# Edits to a minibinder against a Streptomycetaceae DNA-binding protein

The target is a DNA-binding protein from Streptomycetaceae, possibly one domain of it.

Target sequence: MSEASPRGTYLVIAEALRTEIEEGEGIETLPSEADMMRSHGVGRNTIRRALKVLEADGLVESAPGIGWRVARGEDRRSLAERMTDVIAEDSLSVGDTYPSEARLCERFGASRTAVRRVLAQMEGNGLLVTVHGKGRTVCALPTPTVRP

Starting binder sequence: SEEEDAGLPPERRERKRRLRAYAREYERVGRLYERALARTIRRLAELLEEFGGDEGNEAFRREKARLERRIVQFEEEIAKINRDYRRTLRELAQ

In silico complex, binder last:
């Protein structure tokens, strides 16, 4: 068993789990954390870090009373879709402060570059306004962009 | 459903598929706003219970007003989504 989990170990485990999920048809329930700890020879923190990477990518979700499971379709949303949904998920209205870049990076497990690109897209779509050096404010509540 | 669309021209089938996708998105986003509304109403109730309606407290007044504005905005957004959802369903029936 590994003495300590090197910085990259959880990423290797995350990739192994991702491959298993993507190649395993109809898998909706993951092994328990204890089972994964035994299978990979690592501690709980390392397994949880790996699961958090997959959760940020929308492949898995935590289910109360069940543990971890393969995510439903809405959890496979792109970063742009996930960041747009934050407005409703955080109960933000017009005039409210949108989460900081640091908070978004942490929440979604995304690089600052990726988050900044999506913020620029959201601003271009009229959802946010940026005040230089001050962050972003909600300008409009997102609605589905499709028209009948 | 795809079965109901059998026999339609390909362009009509594609349009119906798009309309069904729109309807599902309106349902999903509508649920997000319904949940946001419910959370905001609960927070307002908790604020009122905690402070007993202490109208002399400036922080209480500001937070109450903020929550009340959020409720109005969410209700308006839900109404817009419901109108567009109903329109989409009517087009699907055509």
């Amino acid at each position: 068993m590994s003495e300590a989990s090197p910085r990259g170990t959880y990423l290797v485990i995350a990739e192994a789990l991702r491959t298993e999920i993507e190649e395993g048809e109809g898998i909706e329930t993951l092994p328990s954390e204890a089972d994964m700890m035994r299978s990979h020879g690592v501690g709980r923190n390392t397994i949880r870090r790996a699961l958090k990477v997959l959760e940020a990518d929308g492949l898995v979700e935590s289910a109360p009373g069940i543990g971890w499971r393969v995510a439903r379709g809405e959890d496979r949303r792109s970063l742009a879709e996930r960041m747009t949904d934050v407005i409703a998920e955080d109960s933000l209205s017009v005039g409210d402060t949108y989460p900081s870049e640091a908070r978004l990076c942490e929440r979604f497990g995304a690089s600052r570059t990726a988050v900044r690109r999506v913020l620029a897209q959201m601003e271009g779509n009229g959802l946010l306004v940026t005040v230089h050096g001050k962050g972003r404010t909600v300008c409009a509540l997102p609605t589905p962009t499709v028209r009948p | 459903s795809e079965e109901e669309d059998a026999g339609l021209p390909p362009e009509r089938r594609e349009r119906k598929r798009r309309l069904r996708a729109y309807a599902r998105e309106y349902e999903r986003v509508g649920r997000l706003y319904e949940r946001a509304l419910a959370r905001t109403i609960r927070r307002l109730a908790e604020l009122l219970e905690e402070f007993g309606g202490d109208e002399g407290n400036e922080a209480f007044r500001r937070e109450k007003a903020r929550l009340e504005r959020r409720i109005v905005q969410f209700e308006e957004e839900i109404a817009k989504i419901n109108r567009d959802y109903r329109r989409t369903l009517r087009e699907l029936a055509q």

Every structure and binding outcome here is a computed prediction rather than a measurement.

## 1. Ala6Glu

Should Ala6Glu be considered a gain-of-binding variant?

No, its predicted effect is neutral. Binder position 6 lies in a loop, where neither alanine nor glutamate keeps a steady contact with the target. The added charge apparently has no partner, and the starting design remains the parent sequence.

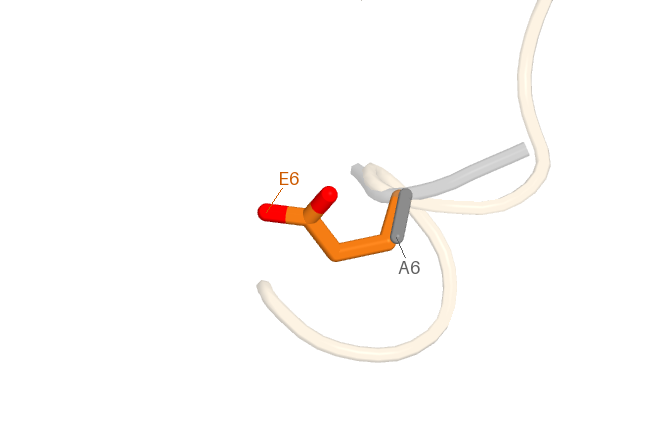
Ala6Glu is overlaid on the new pose, with the old side chain gray and the new one orange; target residues, blue in other close-ups, are too distant to appear. Each close-up shows one of several predicted models, with close polar atoms joined by dashes; the text counts only contacts that most of the models share.

## 2. Phe74Ala

If we swap in Phe74Ala, does the binder hold onto the target any differently?

Yes, it is predicted to lose some of its hold. Phe74, on the binder's second helix, rests against target Ser91, Leu92 and Leu141. The alanine variant cannot be placed reliably, probably because a methyl group cannot span the two target loop segments that the ring bridges.

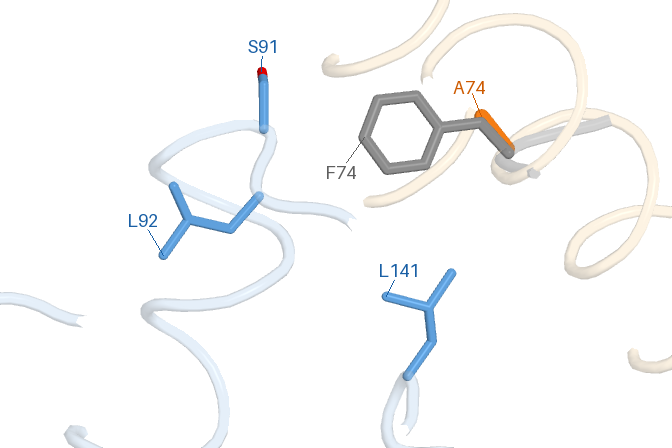
Phe74Ala is laid onto the parent pose beside target Ser91, Leu92 and Leu141.

## 3. Glu77Asp+Glu91Asp

In which direction, if any, does Glu77Asp+Glu91Asp move binding?

Downward: predicted binding deteriorates. On the binder's second helix, Glu77 lies against target Leu141 and Thr143, while Glu91 only grazes target Pro148. The variant's placement is uncertain. Aspartate keeps the charge but is one carbon shorter, so lost reach is a plausible cause, although neither edit can be blamed individually.

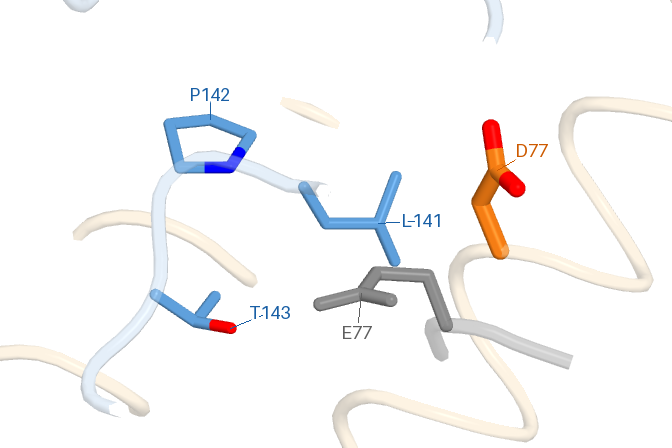
Glu77Asp is shown with target Leu141, Pro142 and Thr143.

## 4. Tyr33Trp

Does Tyr33Trp count as a gain-of-binding variant?

Yes, and the predicted gain is large. Tyr33, on the binder's first helix, touches target Ala88 and Leu141 and hydrogen-bonds to the backbone of Pro142. Tryptophan gives up that bond but packs against all three residues and also reaches target Ile87. The broader ring seems to cover this nonpolar patch well enough to outweigh the lost bond. This variant becomes the parent sequence.

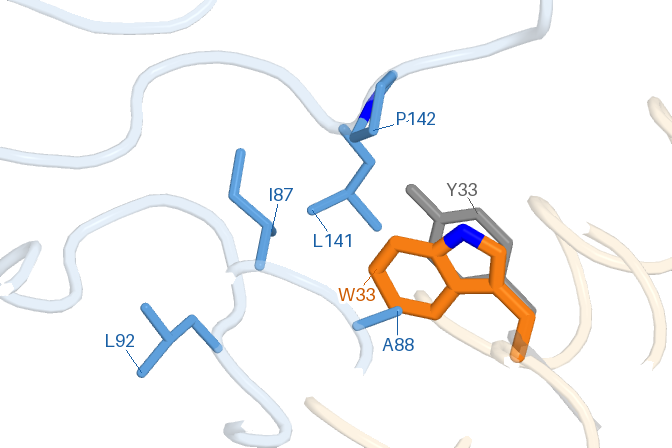
Tyr33Trp is shown among target Ile87, Ala88, Leu92, Leu141 and Pro142.

## 5. Tyr22Met+Phe74Gln

With Tyr22Met+Phe74Gln swapped in, does the binder's hold change?

Yes, its modelled hold is far weaker. In the parent sequence, first-helix Tyr22 touches target Val146, and binder Phe74 touches target Ser91, Leu92, Ser93 and Leu141. With both rings replaced by flexible chains, no dependable pose emerges. Trial 2 makes the loss of Phe74 a suspect, but the two effects are not separated here.

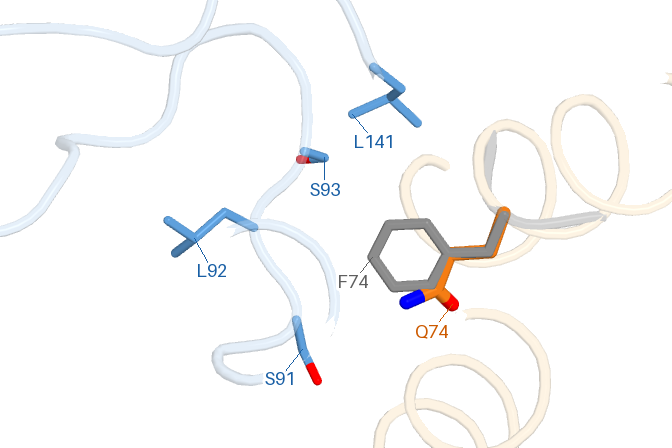
Phe74Gln is laid onto the parent pose beside target Ser91, Leu92, Ser93 and Leu141.

## 6. Arg28Leu

Which way, if at all, does binding shift with Arg28Leu?

Sharply downward, by prediction. Arg28, on the binder's first helix, forms a salt bridge with target Asp85 while sitting near the like charge of target Arg77. Leucine can neither pair with one nor repel the other, and the variant has no reliable placement. The bridge appears to be worth more than the repulsion costs.

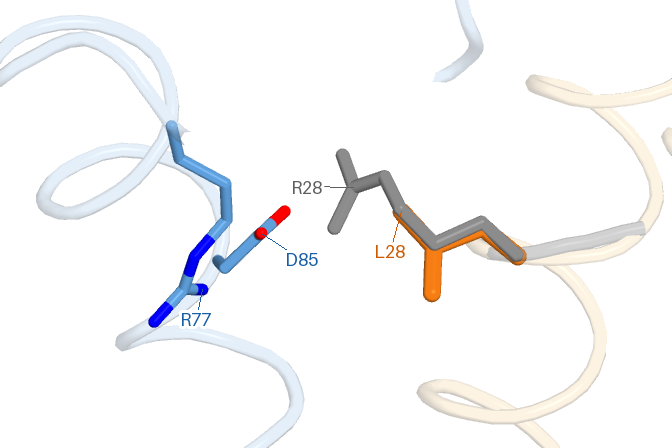
Arg28Leu is laid onto the parent pose near target Arg77 and Asp85.

## 7. Ala36Lys

Is Ala36Lys a gain-of-binding variant?

No, it is expected to lose a great deal of binding. Ala36, on the binder's first helix, sits against target Ser91, just past the end of a target helix. The lysine variant cannot be positioned with confidence. A long, charged chain probably crowds a spot where a methyl group already reaches the target.

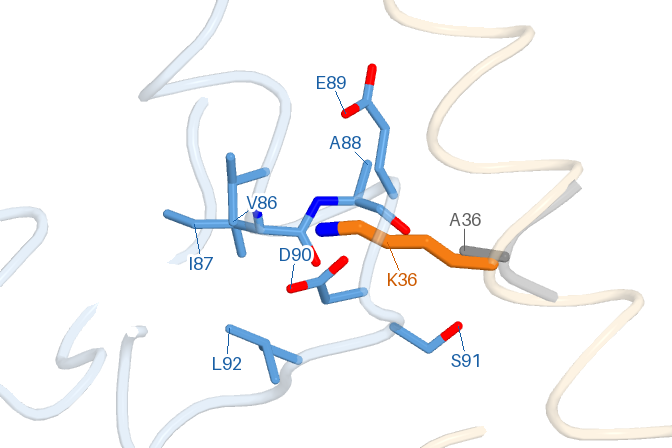
Ala36Lys is laid onto the parent pose alongside target Val86 through Leu92.

## 8. Phe74Asn

Does the binder hold on any differently with Phe74Asn?

Yes, it is predicted to lose much of its hold. Binder Phe74 covers target Ser91, Leu92, Ser93 and Leu141, whereas the asparagine variant yields no trustworthy pose. A short polar amide is a poor partner for leucines. Together with trial 2, this suggests that the site needs nonpolar bulk.

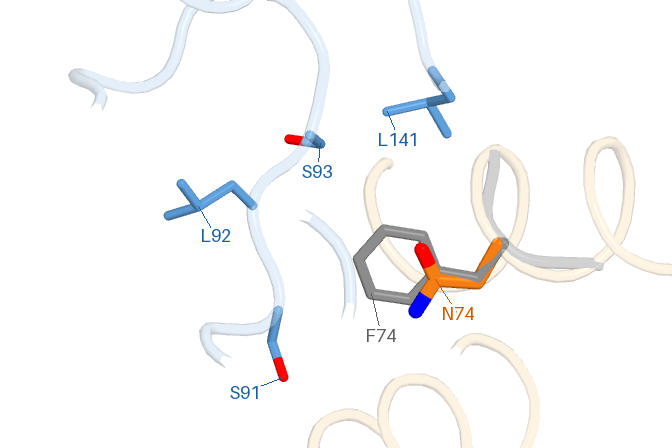
Phe74Asn is laid onto the parent pose beside target Ser91, Leu92, Ser93 and Leu141.

## 9. Arg18Gln+Tyr22Asn

For Arg18Gln+Tyr22Asn, what is the direction of any change in binding?

Upward: predicted binding improves. On the binder's first helix, Arg18 has no lasting contact, but Gln18 lies against target Arg147. Binder Asn22 retains tyrosine's contact with target Val146 and adds a hydrogen bond to the backbone of Arg147. Elsewhere, binder Arg15 gains a hydrogen bond to the backbone of target Pro148, while binder Phe74 loses touch with target Leu141.

Neutral amides may suit the target's tail by bonding to its backbone and putting less positive charge near its arginine. Neither edit can be credited alone, and both enter the parent sequence.

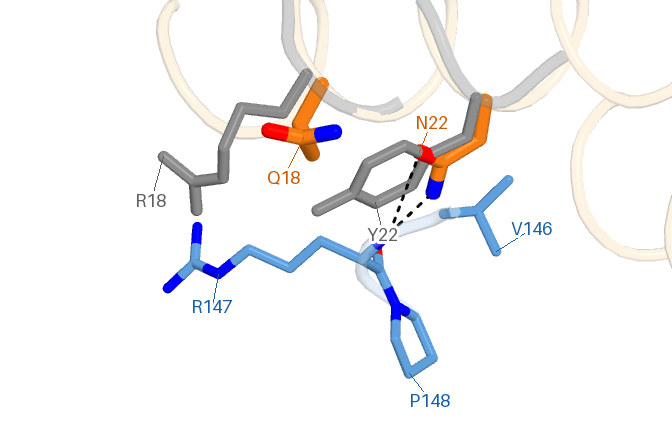
Arg18Gln+Tyr22Asn is shown with target Val146, Arg147 and Pro148.

## 10. Glu77Gln

Should Glu77Gln be classed as a gain-of-binding variant?

Yes, it gains binding in the prediction. Both side chains rest on target Leu141, but binder Gln77 also hydrogen-bonds to the backbone of target Pro142. Glutamine has the same reach as glutamate and, unlike a charged carboxylate, can donate a hydrogen bond to a backbone carbonyl. That likely explains the gain, and the edit joins the parent sequence.

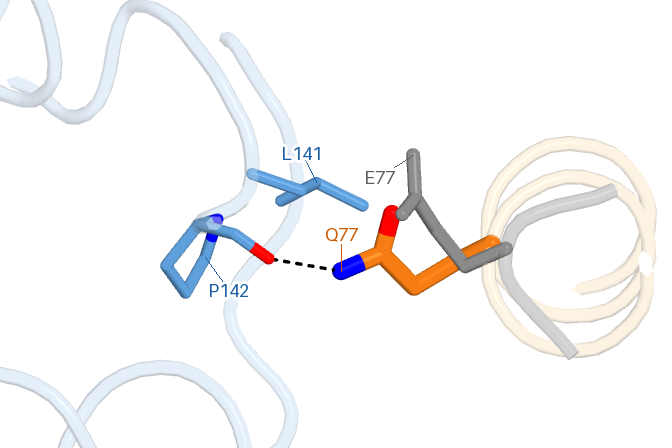
Glu77Gln is shown with target Leu141 and Pro142.

## 11. Gln73Met

If we swap in Gln73Met, does the hold on the target change?

Not really; the modelled hold is about the same. Gln73, on the binder's second helix, touches target Val94 and hydrogen-bonds to its backbone. Methionine keeps only the packing, while binder Phe74 regains target Leu141. These changes may offset each other, and the parent sequence keeps Gln73.

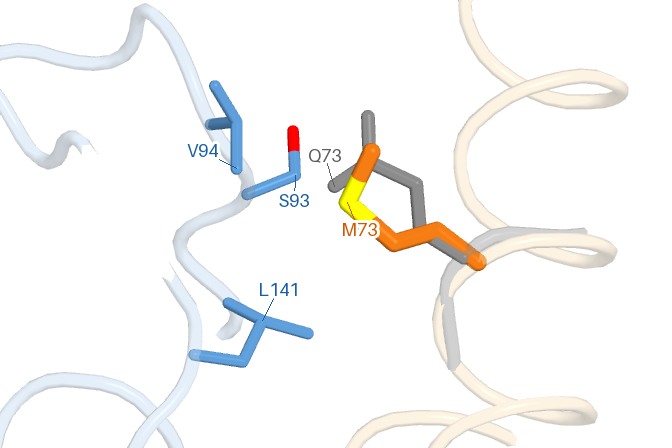
Gln73Met is shown with target Ser93, Val94 and Leu141.

## 12. Arg28Lys

In which direction, if any, does Arg28Lys take binding?

Downward: predicted binding deteriorates greatly. Binder Lys28 is still positive, yet it loses the salt bridge to target Asp85 and merely brushes target Arg77. Charge alone seems insufficient, and the bridge probably depends on arginine's longer reach and forked guanidinium group.

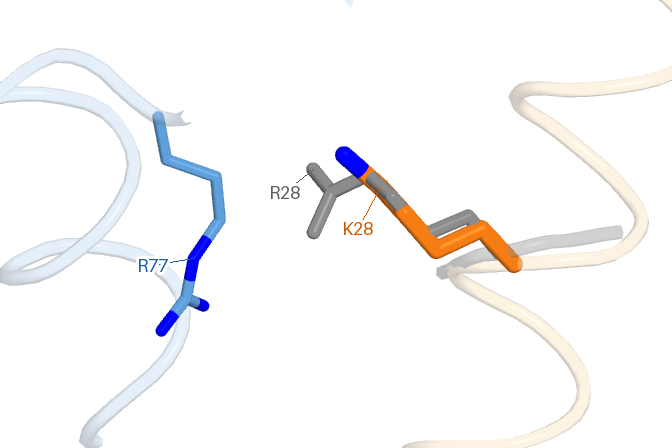
Arg28Lys is overlaid on the new pose near target Arg77.

## 13. Ala36Leu

Does Ala36Leu qualify as a gain-of-binding variant?

No, the computed loss of binding is large. Binder Leu36 meets target Ala88 and Glu89 instead of Ser91, and the pose shifts. Binder Trp33 loses target Ile87, and binder Arg39 loses its hydrogen bond to the backbone of target Ala88. New contacts from binder Glu25 to target Pro144 and Thr145 do not compensate. As with lysine, the likely problem is excess bulk.

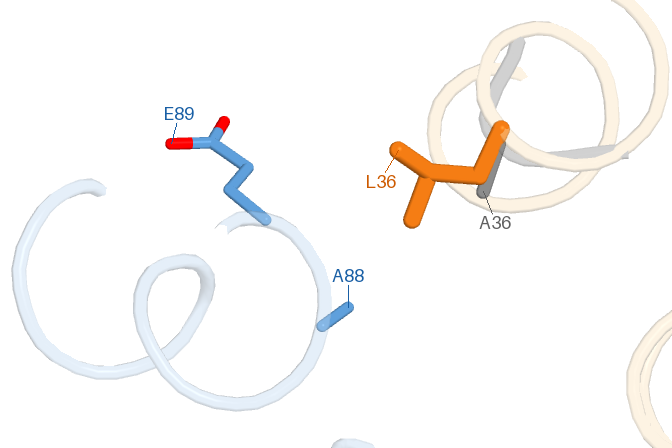
Ala36Leu is overlaid on the new pose beside target Ala88 and Glu89.

## 14. Leu32Pro

Does swapping in Leu32Pro alter the binder's hold?

Yes, its hold is expected to weaken. Leu32, within the binder's first helix, leans on target Asp85. Proline touches target Ala88 and Glu89 instead, and binder Arg39 no longer bonds to the backbone of target Ala88. Lacking a backbone amide hydrogen, proline may also distort the helix that presents the neighboring Trp33.

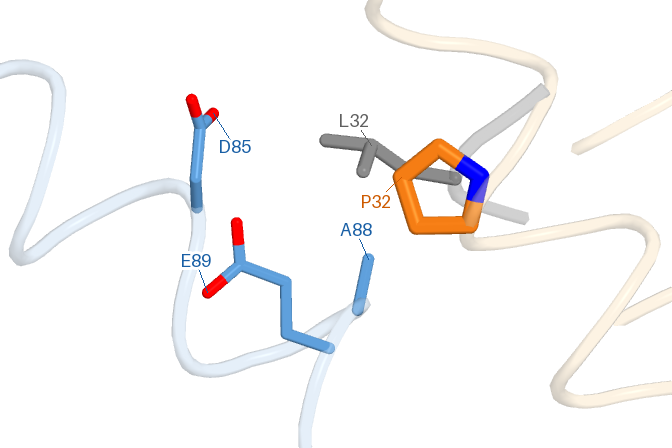
Leu32Pro is shown with target Asp85, Ala88 and Glu89.

## 15. Tyr26Asp

For Tyr26Asp, which way does binding move, if at all?

Downward: modelled binding declines. Tyr26, on the binder's first helix, lies across target Pro144 and Val146, whereas aspartate reaches only Pro144. Binder Arg15 and Asn22 also lose their hydrogen bonds to the target backbone at Pro148 and Arg147. The ring may hold the target's tail in position in a way a small charged group cannot.

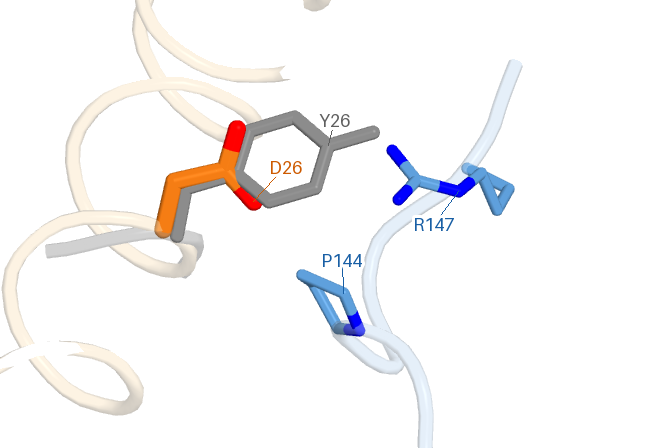
Tyr26Asp is overlaid on the new pose with target Pro144 and Arg147.

## 16. Trp33Asp

Should Trp33Asp be considered a gain-of-binding variant?

No, it is predicted to bind far more weakly. Binder Trp33 covers target Ile87, Ala88, Leu141 and Pro142, but aspartate scarcely reaches Ala88. Binder Phe74 also loses target Leu92 and Ser93, although binder Glu25 picks up target Pro144 and Thr145. A short carboxylate presumably leaves the nonpolar patch uncovered and is itself costly to bury.

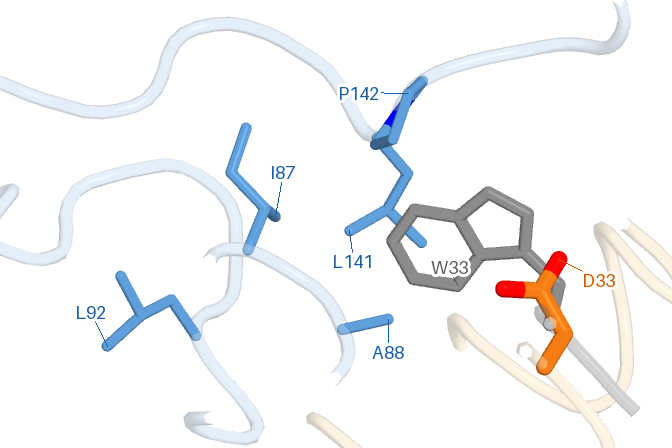
Trp33Asp is shown among target Ile87, Ala88, Leu92, Leu141 and Pro142.

## 17. Asn22Trp+Ala36Leu

With Asn22Trp+Ala36Leu, does the binder hold on any differently?

Yes, its predicted hold is much poorer. In the parent sequence, Asn22 touches target Val146 and bonds to the backbone of Arg147, while binder Ala36 meets target Ser91. The variant's pose is too uncertain to assign contacts. Ala36Leu is very costly alone in trial 13, so this result says little about tryptophan at position 22.

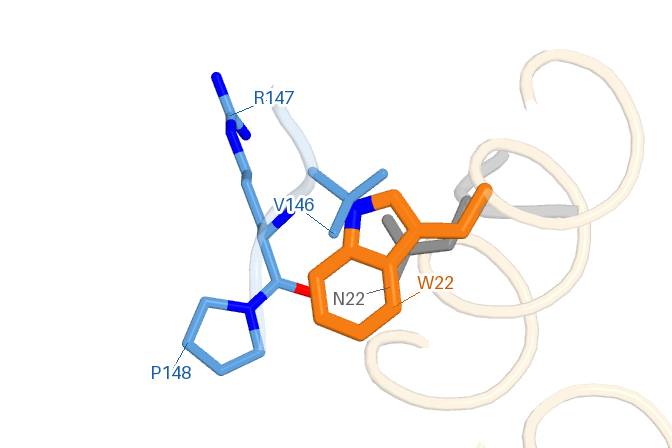
Asn22Trp is laid onto the parent pose beside target Val146, Arg147 and Pro148.

## 18. Arg28Asn

What is the direction of any change in binding with Arg28Asn?

Downward: computed binding falls steeply. Binder Arg28 pairs with target Asp85, while the short, neutral asparagine keeps no consistent target contact. As with leucine and lysine, the missing salt bridge is the likeliest cause.

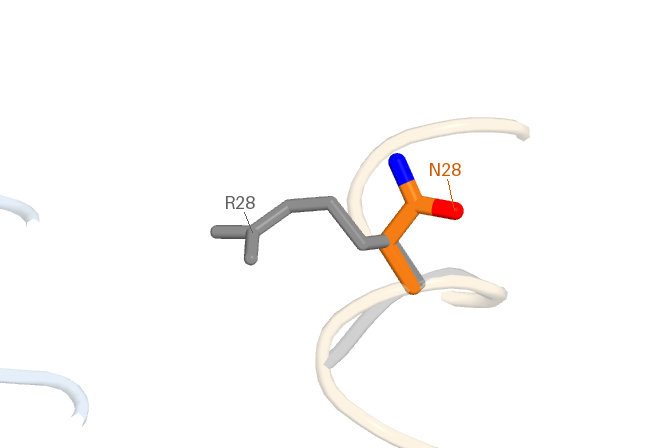
Arg28Asn is overlaid on the new pose, with no target residue near enough to draw.

## What the target wants from a binder

The best design is the parent sequence established in trial 10. It carries Arg18Gln+Tyr22Asn+Tyr33Trp+Glu77Gln, has a confidently modelled interface and is predicted to bind far better than the start.

Final binder sequence: SEEEDAGLPPERRERKRQLRANAREYERVGRLWERALARTIRRLAELLEEFGGDEGNEAFRREKARLERRIVQFEEQIAKINRDYRRTLRELAQ

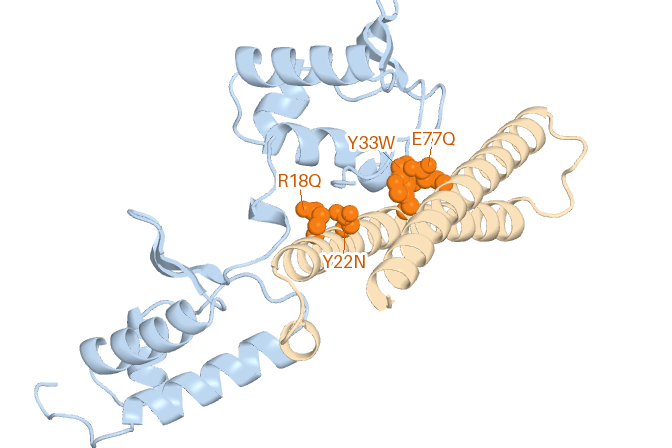
The final complex shows the target in pale blue and the binder in pale orange, with side chains that differ from the start as orange spheres.

The predictions favor aromatic rings at three binder positions: Trp33 on the nonpolar patch around target Ile87 and Leu141, Phe74 against the target loop around Leu92, and Tyr26 across target Pro144 and Val146. They also favor arginine at binder position 28 to pair with target Asp85, and a small alanine at 36 beside target Ser91.

Along the target's tail, they favor neutral amides. Binder Gln77 and Asn22 bond to the target backbone, although Asn22 is supported only together with Gln18. Binder position 73 accepts glutamine or methionine, and position 6 alanine or glutamate.

The predictions argue against replacing the binder's three rings with small or polar side chains, adding bulk at 36, placing proline at 32, or exchanging Arg28 even for lysine.